A methionine ends the chain of the target, a DUF7668 domain-containing protein from Hymenobacter, and lies beside a patch of strands and loops rich in aspartate and glutamate. The binder facing this patch is a 117-residue nanobody, numbered sequentially along its chain. Nothing here is measured: every structure and outcome comes from computer prediction.

Target sequence: MAAGLFLGYLAIMNQHLSALMTQVVIDLVNGNYQKLVDESQEERQKPEWLEEAVRQYPGKLTQPPAEAFDGMDVYEIDGTHQVLAEFDLWVNNEPSDLTVKVLVYQPYENMRYTVWDLLVM

Starting nanobody: QVQLQESGGGLVQPGGSLRLSCAASGFLSDVRSLRWYRQAPGEEREFVAFIRNKRGRTNYADSVKGRFTISRDNGKNTLYLQMNSLKPEDTAVYFCVAIDANSDYSWGQGTQVTVSS

Here is the predicted structure of the unmutated complex.
């Protein structure tokens, strides 16, 4: 009983985080940097910084397959109601070391986030 | 603070193999990515391979794909680079690198690999 509820909770959490990161990645691929900054809950990034990070990386940013988001790393931030999700973007249809870091706020169903960093990991 | 020390470099003939090791110590829980870079004389540092700490995803520079393998031990405190089918152009100082949660780099001091007939 408790184990079943725990597994259901994790599945719902992972679904929300995957959907959120999928949308962030769509916006990065389409160059919607202002949208990403406008949707961010904290003043961390600027559109021109995101654009420059993408432009400086060799190759073209491409949409990952849906299953790539299952491999995203999620780190709980001690003392907060937040997680840091780290996703390695795809360039020329292959996984890369250009990583987007997205801070996600609880409750996860509200899809509140901040694009935290976009850099080589 | 993460401390890194490379070992296993040396002189090898073309077509040969070497296994580099990197011992990591210090505060390892914040490490997100472990990497090998190399630098030939007069050149800039060049990416070789990485392994992500949590899920172990790996990637390689095109110049080494199929010949080099990055890995780590069960305790996750030693990083390896298995280098097969070595070529003279692989001659370089090889550096172990850790990237932490703040995207700060920690570098080892390097180990020399020389591939010469």
């Amino acid at each position: 009983m408790a184990a079943g509820l725990f597994l259901g909770y994790l599945a719902i959490m992972n679904q929300h985080l995957s959907a959120l990161m999928t949308q962030v990645v769509i916006d990065l691929v389409n160059g919607n940097y202002q949208k990403l900054v406008d949707e961010s809950q904290e003043e961390r990034q600027k559109p021109e910084w995101l654009e420059e990070a993408v432009r400086q990386y060799p190759g073209k940013l491409t949409q990952p397959p849906a299953e790539a988001f299952d491999g995203m790393d999620v780190y709980e931030i001690d003392g907060t109601h937040q997680v840091l999700a780290e996703f390695d973007l795809w360039v020329n249809n292959e996984p890369s070391d250009l990583t987007v870091k997205v801070l996600v706020y609880q409750p996860y169903e509200n899809m509140r986030y901040t694009v935290w960093d976009l850099l080589v990991m | 603070q993460v401390q890194l020390q490379e070992s296993g470099g040396g002189l090898v003939q073309p077509g040969g193999s070497l296994r580099l090791s990197c011992a990591a110590s210090g505060f390892l829980s914040d490490v997100r990515s472990l990497r090998w870079y190399r630098q030939a004389p007069g050149e800039e540092r060049e990416f070789v391979a990485f392994i992500r700490n949590k899920r172990g995803r790996t990637n390689y520079a095109d110049s080494v794909k199929g010949r080099f393998t990055i890995s780590r031990d069960n305790g996750k405190n030693t990083l390896y680079l298995q280098m097969n089918s070595l070529k003279p152009e692989d001659t370089a100082v090889y550096f172990c690198v850790a990237i932490d949660a703040n995207s700060d780099y920690s570098w080892g001091q390097g180990t020399q690999v020389t591939v010469s007939s």

Each mutant is made from, and compared with, the best design so far, called the parent.

Problem. Say what Arg32Lys+Arg55Gly, in CDR1 and CDR2, does to the interaction with the target.

Solution. It is predicted to loosen it. The parent's Arg32 forms a salt bridge with target Glu86 and rests against Tyr75 and Met121. Its Arg55 pairs with target Asp73 and hydrogen-bonds to the backbone of Gly71 and Met72. The mutant cannot be placed reliably, so its contacts are unknown, and neither replacement can be blamed alone.

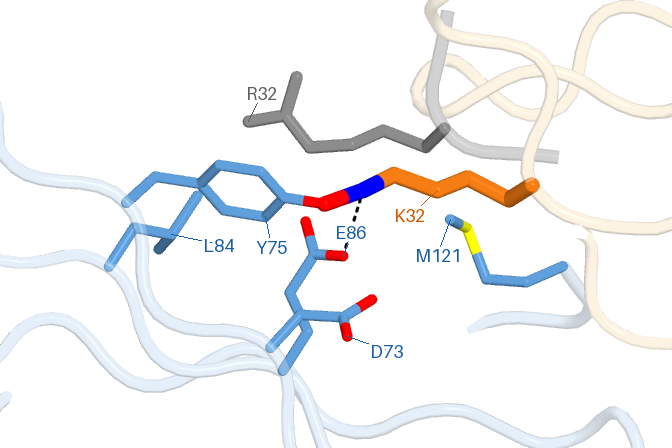
Arg32Lys near target Tyr75, Glu86 and Met121, with the old side chain gray, the new one orange and target residues blue. The close-ups each come from a single predicted structure, whose polar contacts are dashed; the description keeps to bonds found in a majority of the models.

Problem. True or false: Arg57Gln, in CDR2, would outperform the parent in binding.

Solution. False, it is predicted to underperform. Arg57 forms a salt bridge with target Asp88 and a hydrogen bond to the Ser96 backbone. Glutamine can donate hydrogen bonds but is shorter and uncharged, a plausible handicap, though the mutant's position on the target is too uncertain to confirm this.

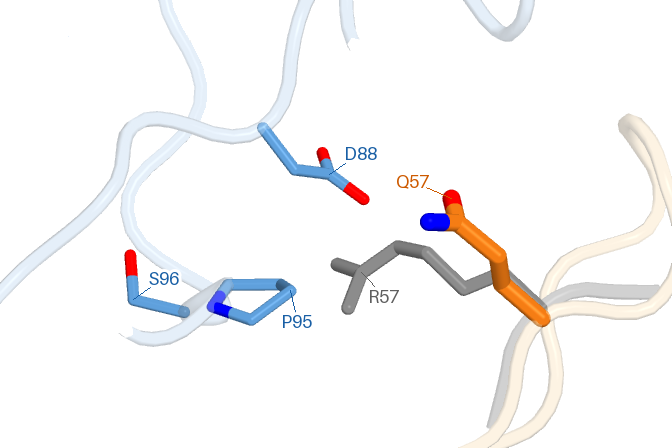
Arg57Gln, laid onto the parent's pose, with target Asp88, Pro95 and Ser96.

Problem. Does Tyr105Arg, in CDR3, reduce the binder's affinity?

Solution. No, it raises the predicted affinity. Tyr105 only grazes target Val120, whereas arginine hydrogen-bonds to that residue's backbone. Reaching the end of the target chain may be what helps, even as binder Arg55 loses its bond to target Gly71. The parent now carries Arg105.

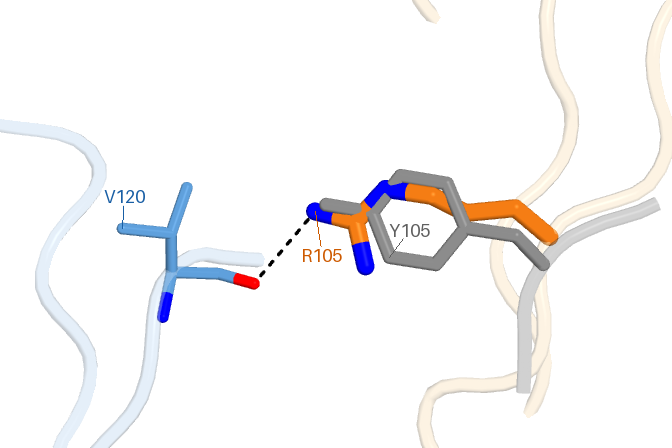
Tyr105Arg beside target Val120.

Problem. What is the binding outcome of Arg57Ile?

Solution. A reduction in predicted binding. Isoleucine makes no lasting contact, so the links to target Asp88 and Ser96 disappear. Binder Arg52 settles against Asp88 and binder Arg55 trades one backbone partner for another, apparently without making up the loss. A short hydrocarbon side chain has little to offer a carboxylate.

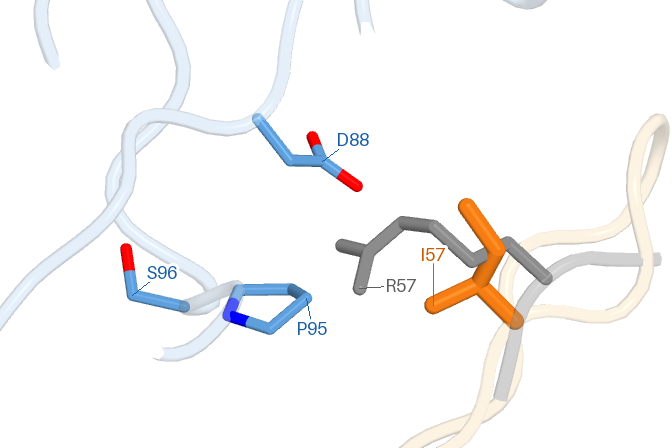
Arg57Ile with target Asp88, Pro95 and Ser96.

Problem. Say what Ser33Ala+Asn59His, in CDR1 and CDR2, does to the interaction.

Solution. It tightens the modelled interaction. Alanine gives up serine's hydrogen bond to the backbone of target Met121 and just brushes that residue. Histidine keeps asparagine's bond to the target Pro95 backbone and also lies against Ser96 and Asp97. Nearby, binder Phe50 exchanges contact with target Ser96 for Met121, and binder Arg52 gains a hydrogen bond to target Thr99. Fuller coverage of the loop may help, but the credit belongs to the pair, and both replacements pass into the parent.

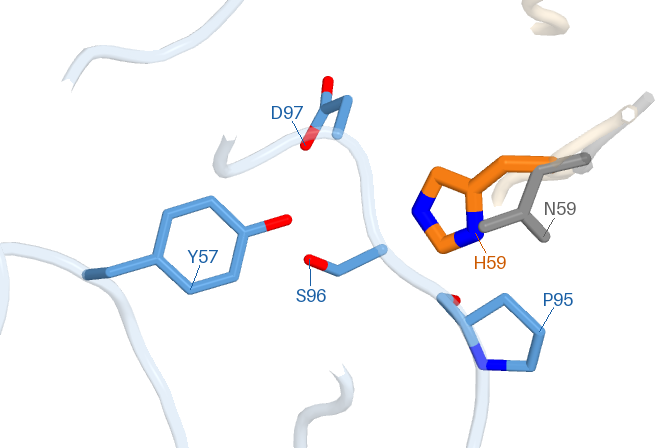
Asn59His among target Tyr57, Pro95, Ser96 and Asp97.

Problem. True or false: Arg32Met, in CDR1, would outperform the parent.

Solution. False, it is expected to underperform by a wide margin. Methionine still leans on target Tyr75, as arginine does, but cannot form the salt bridge to Glu86. Binder Lys54 also slips off Tyr75. Packing against the ring is apparently no substitute for arginine's charged tip.

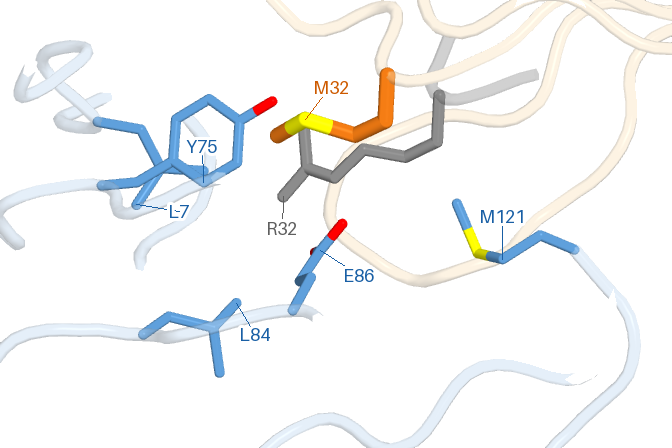
Arg32Met with target Tyr75, Leu84, Glu86 and Met121.

Problem. Does Arg35Lys, in CDR1, reduce affinity?

Solution. No, the computed affinity rises. Lysine preserves arginine's salt bridge to target Asp97 and its hydrogen bond to the Met121 backbone, and adds packing against Met121, which binder Arg52 now leaves. The slimmer side chain may fit this space better while supplying the same charge. Lys35 joins the parent.

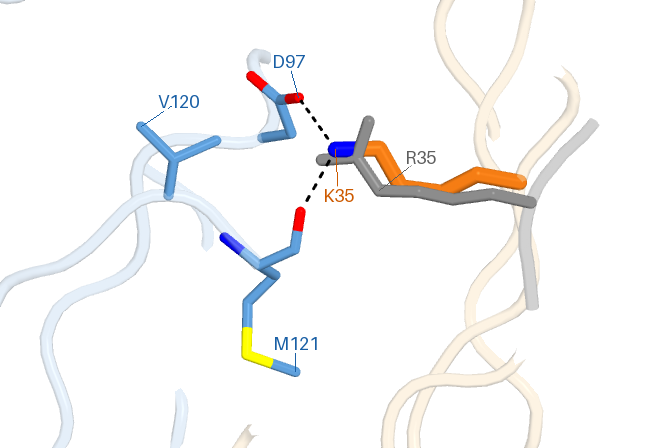
Arg35Lys beside target Asp97, Val120 and Met121.

Problem. What is the binding outcome of the reversion Arg105Tyr?

Solution. No meaningful shift is predicted. By now Arg105 hydrogen-bonds to the backbone of target Val120 and Met121. Tyrosine bonds to Met121 and packs against it, while binder Lys35 loses its own packing there. In these altered surroundings either residue reaches the chain end, which may explain why arginine's earlier advantage fades. The parent keeps Arg105.

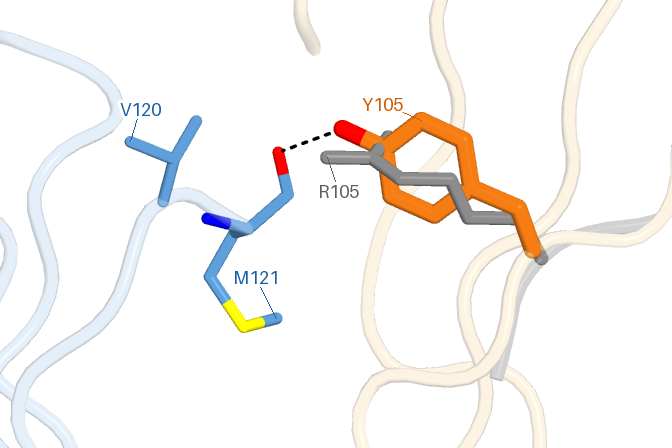
Arg105Tyr with target Val120 and Met121.

Problem. Say what Arg52Phe, in CDR2, does to the interaction.

Solution. It greatly loosens the predicted interaction. Arg52 forms salt bridges with target Asp73, Glu86 and Asp88. With phenylalanine the nanobody sits differently, its new ring against target Asp88, Asp97 and Met121. The likely lesson is that clustered carboxylates need a positive partner, a role no neutral ring can fill.

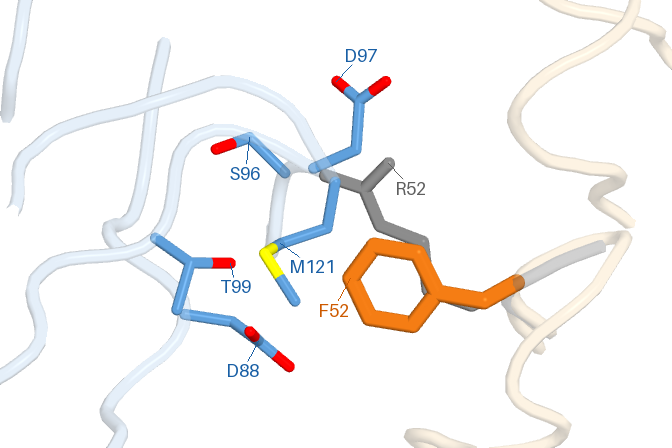
Arg52Phe, with the parent laid onto the mutant's pose, near target Asp88, Asp97 and Met121.

Problem. True or false: Lys54Ser, in CDR2, would outperform the parent.

Solution. True, according to the prediction. Lys54 lies along target Asp73 and Tyr75 and bonds to the Val74 backbone, but forms no salt bridge. Serine hydrogen-bonds directly to Asp73 and touches target Leu10. A small hydroxyl seems to serve better here than an unpaired charge, even though binder Phe50 and His59 each lose some packing. Ser54 is carried forward.

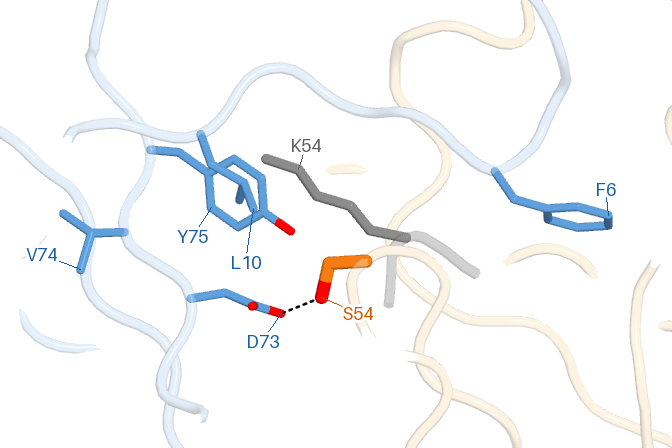
Lys54Ser with target Leu10, Asp73, Val74 and Tyr75.

Problem. Does Leu34Phe, in CDR1, reduce affinity?

Solution. No, it leaves the predicted affinity about where it is. Neither side chain stays in touch with the target, and the only addition is packing between neighboring Lys35 and target Asp97. The parent keeps its leucine.

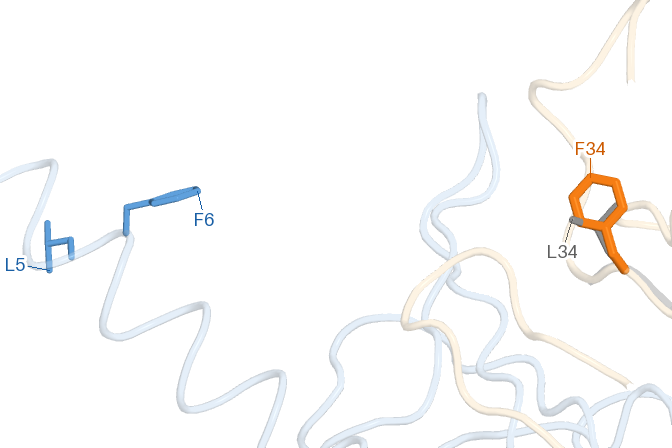
Leu34Phe with target Leu5 and Phe6.

Problem. What is the binding outcome of Arg32Lys+Lys35Arg?

Solution. A large reduction in modelled binding. Lys32 retains the salt bridge to target Glu86 and the contact with Tyr75, and adds packing on Glu86 and Met121, but it comes close to the like charge of target Lys101. Arg35 keeps the polar links to target Asp97 and Met121 but loses lysine's packing on Met121. Repulsion may contribute, as may undoing the earlier gain at position 35; the shares cannot be separated. Conserving charge does not guarantee the same fit.

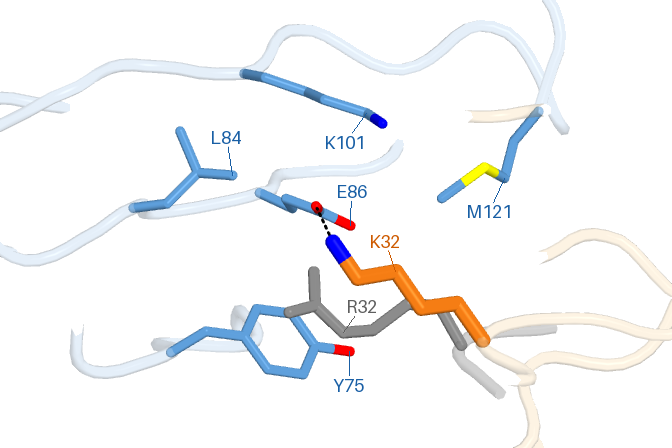
Arg32Lys among target Tyr75, Glu86, Lys101 and Met121.

Problem. Say what Arg57Thr does to the interaction.

Solution. It loosens it in the prediction. Threonine has no persistent contact where arginine engages target Asp88, Pro95 and Ser96. New hydrogen bonds elsewhere, from binder Asn77 to target Gly4 and binder Ala101 to target Lys101, do not seem to compensate. Glutamine, isoleucine and threonine together suggest that this position needs length, positive charge or both.

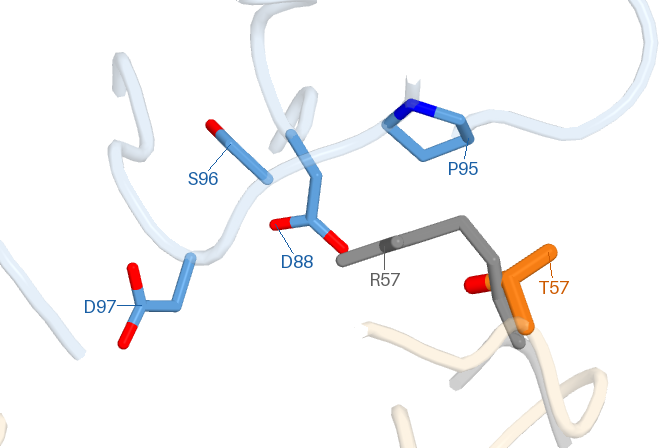
Arg57Thr with target Asp88, Pro95, Ser96 and Asp97.

Problem. True or false: Ser103Phe, in CDR3, would outperform the parent.

Solution. False, it is predicted to fall far short. Ser103 hydrogen-bonds to target Lys101 and nestles against Leu119. Phenylalanine lacks the hydroxyl and may be too bulky, but no dependable arrangement of the complex emerges, so crowding remains a guess.

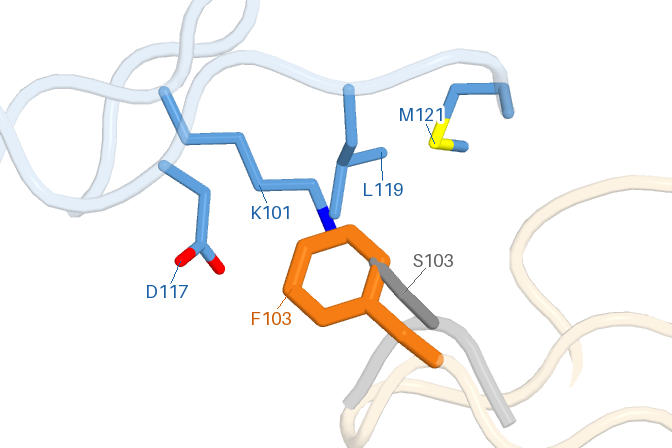
Ser103Phe, laid onto the parent's pose, near target Lys101, Asp117, Leu119 and Met121.

Problem. Does Asp30Ser+Asn102Asp, in CDR1 and CDR3, reduce affinity?

Solution. No, the expected affinity is essentially unchanged. Neither position holds a contact with the target before or after, which probably explains why moving a negative charge between these loops matters little. Neither replacement is kept.

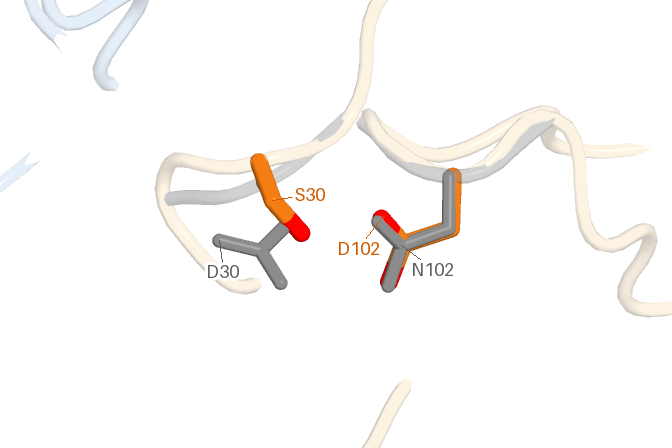
Asp30Ser and Asn102Asp, with no target residue near enough to draw.

Problem. What is the binding outcome of Asn53Tyr, in CDR2?

Solution. No notable shift in predicted binding. Although both its neighbors engage the target, position 53 does not, as asparagine or as tyrosine. Binder Phe50 picks up contact with target Asp88 to no evident benefit, and the parent stands.

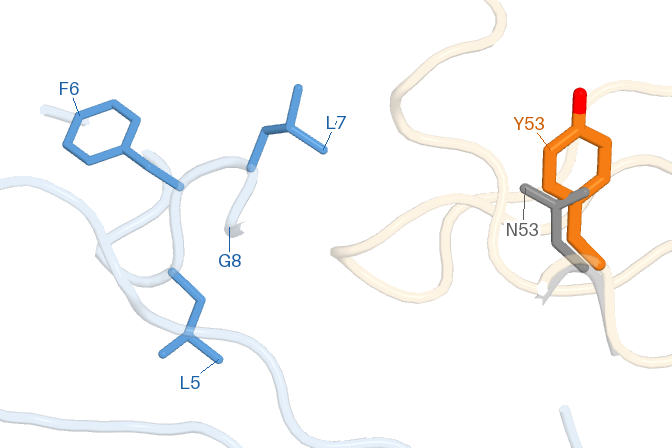
Asn53Tyr with target Leu5, Phe6, Leu7 and Gly8.

The best design overall is Ser33Ala+Arg35Lys+Lys54Ser+Asn59His+Tyr105Arg. It is predicted to bind far better than the starting nanobody, and its interface is modelled with confidence.

Final nanobody: QVQLQESGGGLVQPGGSLRLSCAASGFLSDVRALKWYRQAPGEEREFVAFIRNSRGRTHYADSVKGRFTISRDNGKNTLYLQMNSLKPEDTAVYFCVAIDANSDRSWGQGTQVTVSS

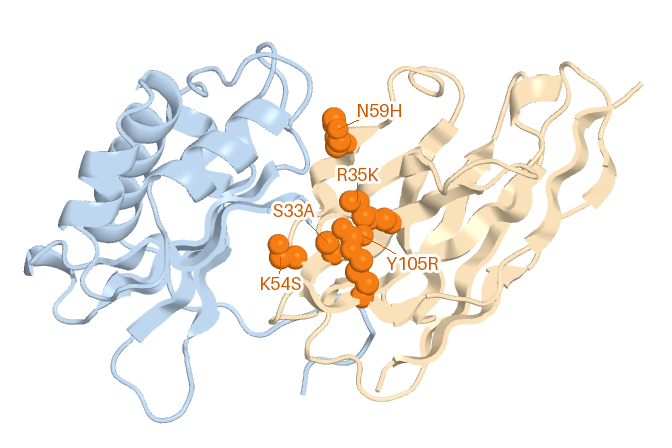
The whole final complex, with the target pale blue, the binder pale orange and side chains that differ from the start as orange spheres.

Against this target, the predictions favor positive side chains matched to particular carboxylates: binder Arg32 at target Glu86, Arg52 amid Asp73, Glu86 and Asp88, and Arg57 at Asp88. Facing target Asp97 and Met121, they prefer lysine to arginine at binder position 35. Binder Arg55 and framework Lys65 also pair with target Asp73 and Glu94, though neither is tested alone.

Around these charges, the predictions favor small hydroxyl side chains, with binder Ser54 at target Asp73 and Ser103 at target Lys101. Binder His59, introduced together with Ala33, covers the target loop from Pro95 to Asp97. Target Met121 receives packing from binder Phe50 and Ile99, and a backbone hydrogen bond from position 105, where arginine or tyrosine can serve. The changes tried at binder positions 30, 34, 53 and 102 offer little. What the predictions advise against is a neutral replacement at 32, 52 or 57, a bulky ring at 103, and possibly a lysine at 32 that strays toward target Lys101.